# Varying a minibinder against thioredoxin

The target is a eukaryotic thioredoxin: MVHHVKDQGDLEAKLTEAGASLVVIDFFATWCGPCKIIAPKLEELSAEYPDVVFLKVDVDECEDIATDYNISAMPTFVFIKNKEKVESFSGASYDLLKEKVLKLK

The starting design is a 92-residue minibinder: MYPILKEIKAGDKVKVLALPITKKEYEKAKKDPKALVAIVMEKLKDEDDVKVAYDELVKIEEEDKAINYYFKARSPKTGEELKVRLSLIDFQ

All structures and binding changes here are computed predictions, not lab measurements.

## 1. What does V16R+K43T do?

It is predicted to weaken binding greatly, so the start remains the running best. Binder V16, on strand 2, rested against target P34 and shared a backbone hydrogen bond with A92, while K43, in helix 2, bonded through its backbone to target S72. The variant cannot be placed reliably. Arginine may be too long and polar beside P34, though either mutation could be responsible.

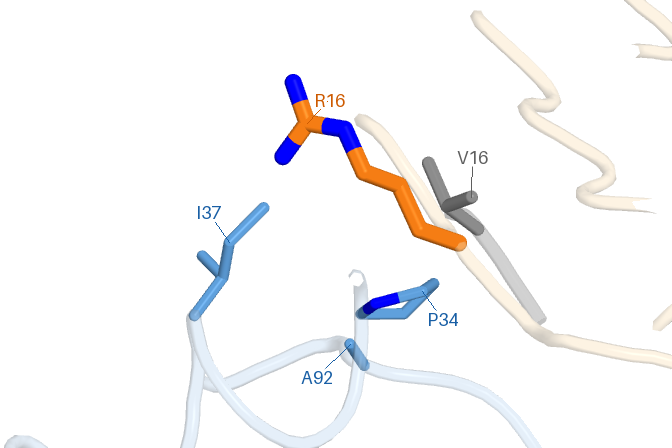
V16R near target P34, I37 and A92, with the old side chain gray, the new one orange and target residues blue. Each close-up shows one of several predicted models, with close polar atoms joined by dashes; only those that persist from model to model count as bonds in the text.

## 2. How does D49T fare?

Predicted binding hardly changes, and the start stays. In this binder loop, threonine keeps aspartate's contact with target F89 but loses its hydrogen bond to the S90 backbone. Shedding the charge may offset that loss.

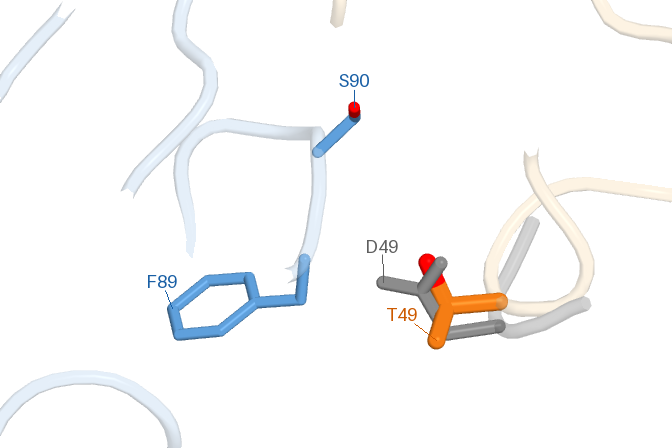
D49T beside target F89 and S90.

## 3. What happens with V14I+A18W?

The pair underperforms badly in silico and is dropped. On binder strand 2, V14 only grazed target A92, whereas A18 sat against target C32 and paired its backbone with M74. No dependable binding arrangement emerges. Tryptophan's broad, rigid ring may obstruct that pairing, but its effect is not isolated.

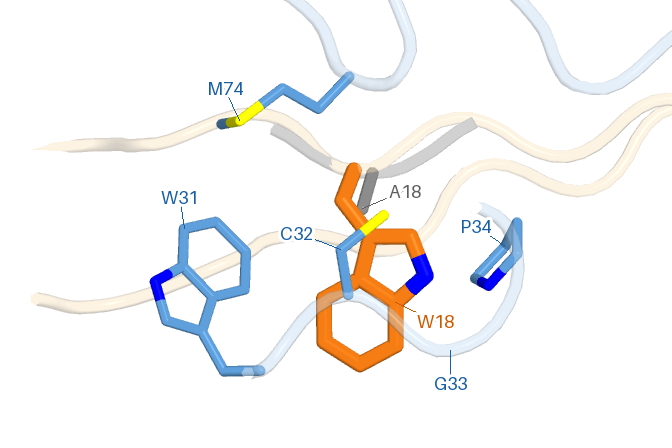
A18W among target W31, C32, G33, P34 and M74.

## 4. Where does V16S+V50N land?

It lands far behind the start in the prediction, with no trustworthy placement on the target. Small, polar serine probably replaces valine poorly against target P34. Binder loop residue V50 only brushed target S90, although its mutation could also contribute.

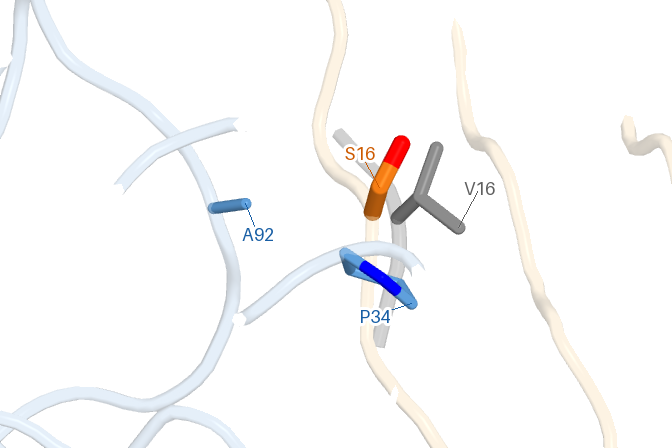
V16S beside target P34 and A92.

## 5. What comes of D49N?

It is predicted to strengthen binding and becomes the running best. Asparagine keeps both the contact with target F89 and the hydrogen bond to the S90 backbone, so a neutral amide may suit this aromatic neighborhood better than a charged carboxylate. The gain comes even as binder K15 and L19 ease away from target G91 and A73.

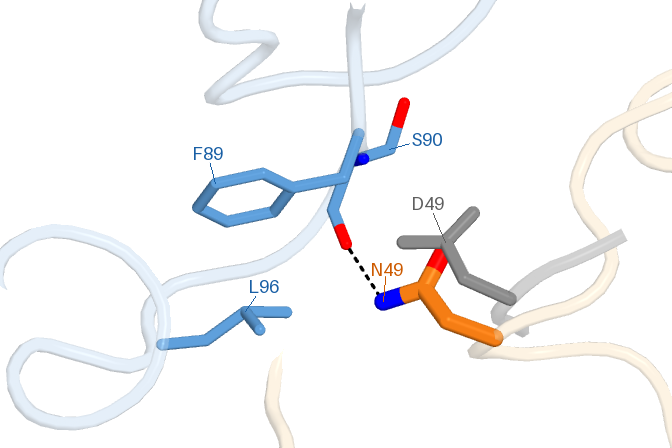
D49N with target F89, S90 and L96.

## 6. How does N49Y compare?

It finishes about level in the prediction, so N49 stays. Tyrosine reaches from the binder loop across target F89, S93 and L96, hydrogen bonding to S93 instead of S90. The wider contact may only make up for the bond it gives up.

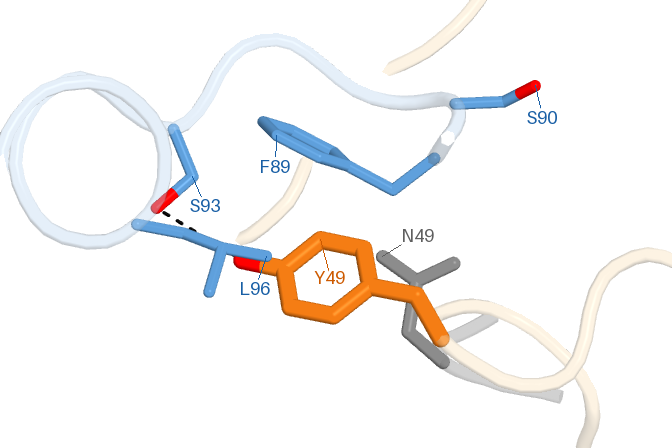
N49Y with target F89, S90, S93 and L96.

## 7. What does L5E+L19I change?

The pair outperforms the running best in silico, and both mutations are kept. On binder strand 1, L5 lay against target P34, which glutamate only skims. On strand 2, isoleucine retains faint contact with target S72 and A73 but not W31. These lighter contacts don't explain the gain, and neither mutation can be credited alone.

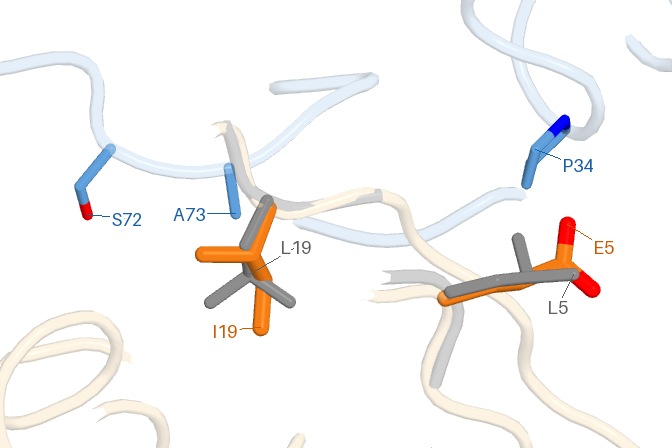
L5E and L19I near target P34, S72 and A73.

## 8. What is the effect of E5W?

Predicted binding weakens sharply, and E5 stays. Where glutamate scarcely reached target P34, tryptophan presses on both G33 and P34. More contact is not necessarily a better fit: a large ring on binder strand 1 may crowd this part of the target.

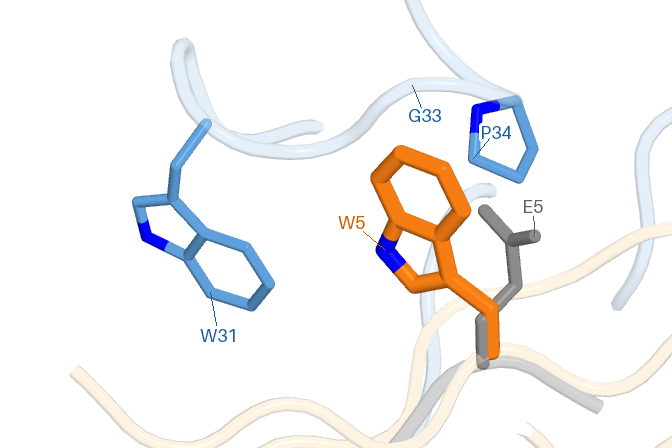
E5W near target W31, G33 and P34.

## 9. How does M1F do?

It comes out behind in the prediction and is dropped. The binder's first residue leans on target W31 either way. Flexible methionine may mold itself to that ring better than rigid phenylalanine can.

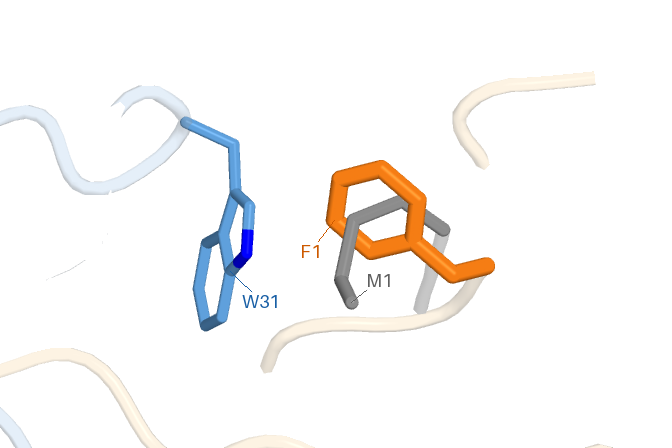
M1F beside target W31.

## 10. What follows from P20N?

The prediction is about even, so P20 remains on binder strand 2. Proline touched target W31 and M74, while asparagine keeps only W31. Binder K15 and I19 meanwhile settle against target G91 and A73, perhaps compensating.

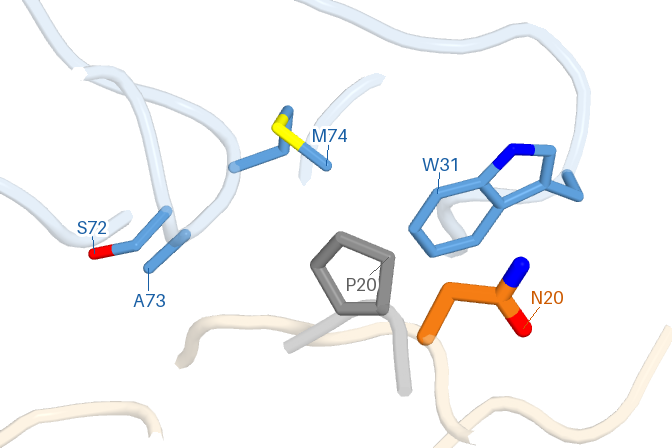
P20N with target W31, S72, A73 and M74.

## 11. What about I19V+F91D?

Predicted binding holds roughly steady, and neither mutation is kept. Valine on binder strand 2 sits more closely against target A73 than isoleucine did. Binder loop position 91 only grazes target W31, whether aromatic or charged. Both may be tolerant positions, or their effects may cancel.

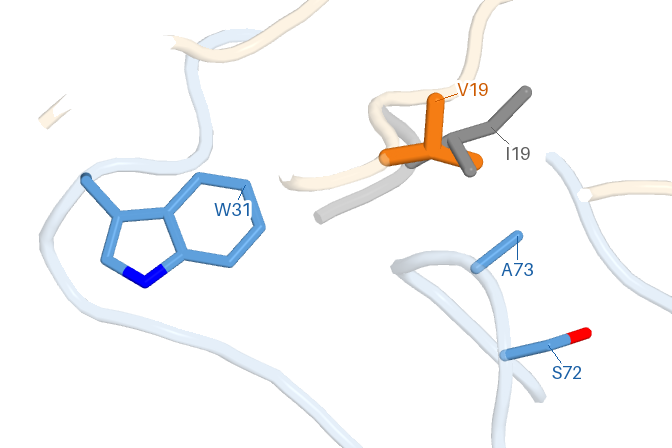
I19V near target W31, S72 and A73.

## 12. How does A18M fare?

It roughly ties in silico, so alanine stays. Methionine preserves the contact with target C32 and the backbone bond to M74, and also reaches W31 and P34. A flexible side chain seems able to find room on binder strand 2, with no clear benefit.

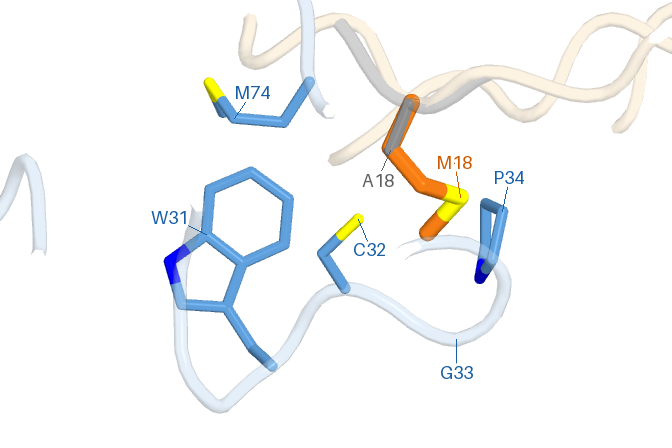
A18M among target W31, C32, G33, P34 and M74.

## 13. What does N49I do?

It is predicted to weaken binding greatly and is discarded. Isoleucine's side chain cannot make asparagine's hydrogen bond to the target S90 backbone. It hardly reaches S90, and the binder shifts on the target, suggesting that this loop helps set its position.

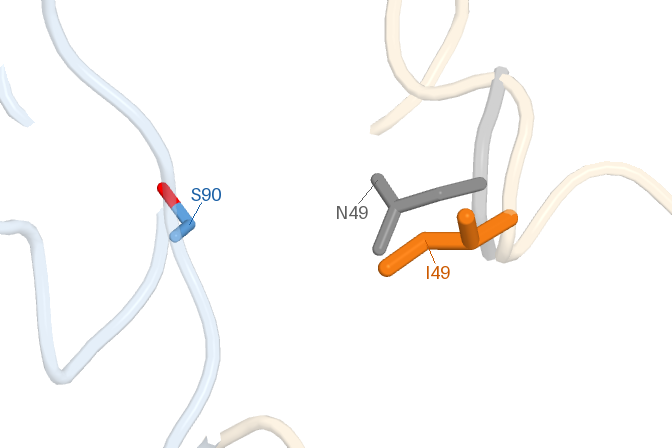
N49I near target S90, with the old binder laid onto the new pose.

## 14. Where does N49K land?

It falls far behind in the prediction, leaving N49 in place. Lysine loses the bond to the target S90 backbone and finds no stable partner. Binder D48 also takes over from E47 in bonding to S90, so the long, charged side chain may be disturbing the loop.

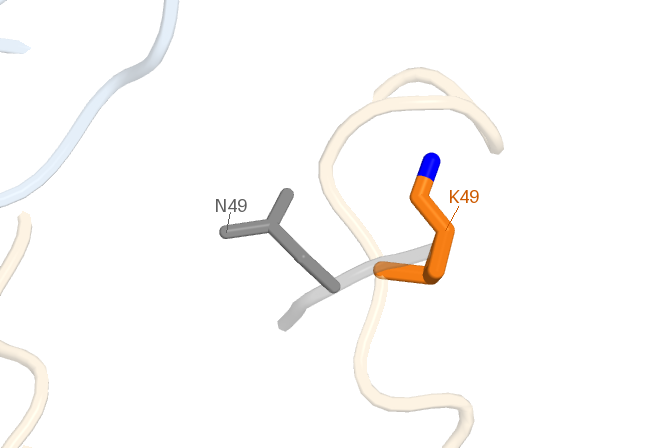
N49K, with the old binder laid onto the new pose and no target residue close enough to draw.

## 15. What comes of V16P+K59D?

The pair underperforms heavily in silico and is dropped. Proline still meets target P34, keeps the backbone bond to A92 and now rests against A92 too, while binder L17 and F91 gain contacts with target G91 and W31. Position 59, on binder strand 3, has no lasting target contact either way. These contacts leave the loss unexplained.

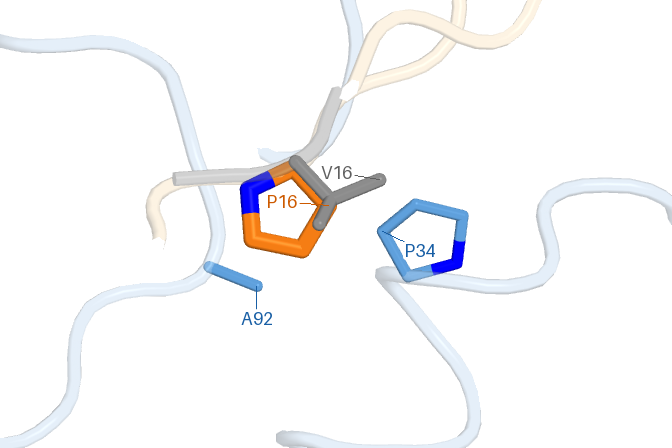
V16P beside target P34 and A92.

## 16. How does F91L compare?

It comes out ahead in the prediction and joins the running best. Leucine, like phenylalanine, only brushes target W31 from this binder loop, so the contacts offer no clear reason for the gain.

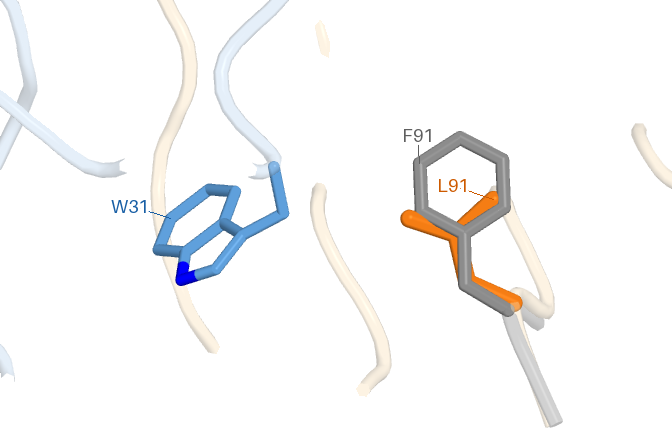
F91L near target W31.

## 17. What does V16P do alone?

It is predicted to weaken binding severely even without K59D, so valine stays. The contact with target P34 and the backbone bond to A92 survive, with added packing against A92. The cause may lie within binder strand 2, since proline lacks a backbone NH and fits poorly into regular strands.

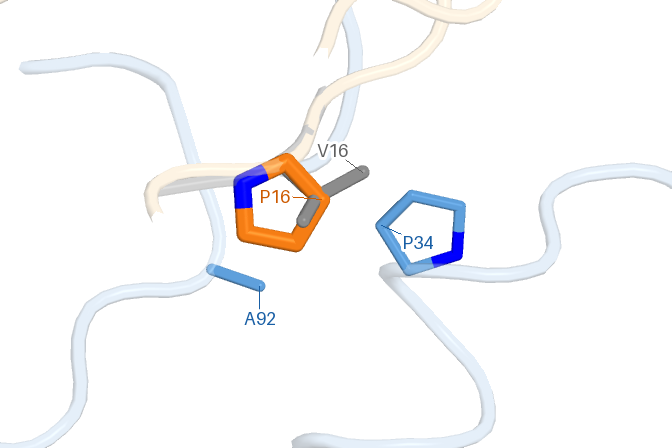
V16P on its own, with target P34 and A92.

## 18. What happens with K15I+L44I?

The pair outperforms the running best in silico and is carried forward. On binder strand 2, lysine only skimmed target A92 and S93, whereas isoleucine lies against G91 and S93. In helix 2, I44 lightly touches target S72 as well as A73, and binder A18 gains contact with target P34. A branched, strand-favoring residue at 15 may seat the strand better, though the two mutations' effects cannot be separated.

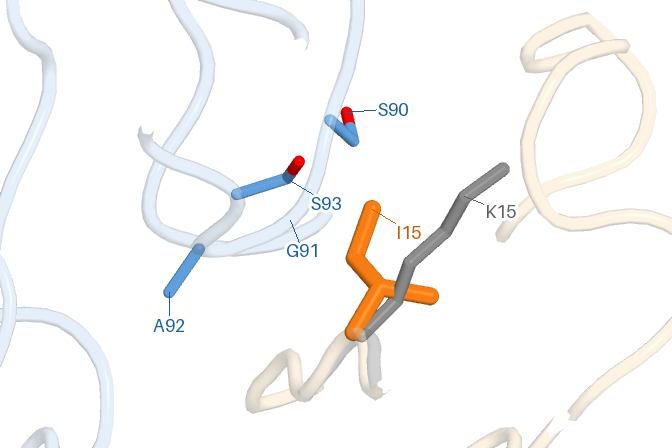
K15I with target S90, G91, A92 and S93.

## 19. How does M1D+E47L fare?

It comes out far behind in the prediction and is dropped. Binder M1 lay against target W31, and loop residue E47 both touched and hydrogen bonded to target S90. The variant has no reliable placement. Aspartate is probably a poor partner for the ring, and leucine's side chain cannot hydrogen bond, so either could be to blame.

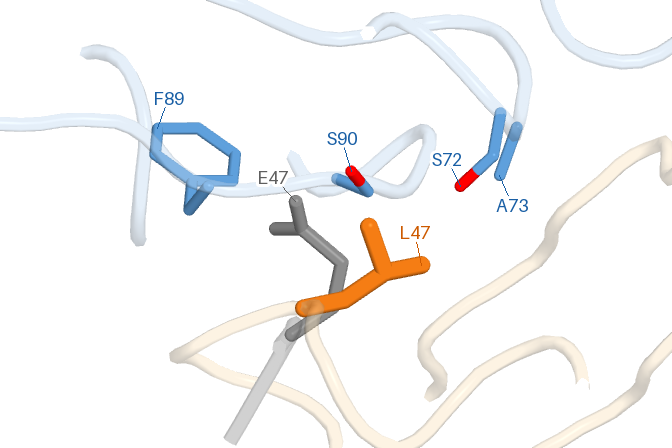
E47L near target S72, A73, F89 and S90.

## What the predictions favor

The overall best carries L5E+K15I+L19I+L44I+D49N+F91L. It far outperforms the start in silico, with a confidently predicted interface.

Its sequence is: MYPIEKEIKAGDKVIVLAIPITKKEYEKAKKDPKALVAIVMEKIKDEDNVKVAYDELVKIEEEDKAINYYFKARSPKTGEELKVRLSLIDLQ

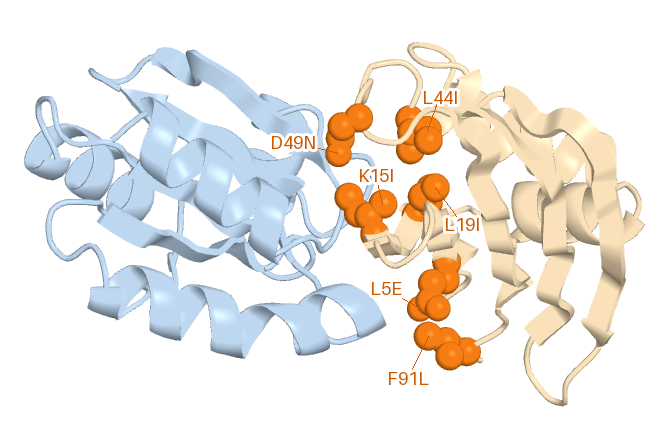
The final complex, with the target pale blue, the binder pale orange and side chains that differ from the start as orange spheres.

The predictions favor an interface built on binder strand 2, with backbone hydrogen bonds from V16 to target A92 and from A18 to target M74. Position 16 does best with compact, nonpolar valine against target P34. Proline is strongly disfavored there, as are the pairs containing arginine or serine. Alanine suffices at 18 and methionine is tolerated, while the pair containing tryptophan falls far behind. Isoleucine at 15, introduced alongside I44, adds contact with target G91 and S93.

Target W31 is met by binder M1, P3 and P20, with methionine preferred to phenylalanine at position 1. At the margins, leucine is favored over phenylalanine at binder position 91, and glutamate strongly over tryptophan at 5.

Elsewhere, the binder K43 backbone bonds to target S72, while E47 and N49 bond to target S90. Neutral, polar asparagine is favored at 49, with tyrosine about equal, whereas isoleucine and lysine are best avoided. Across the site, adding bulk to touch more of the target brings no predicted gain by itself.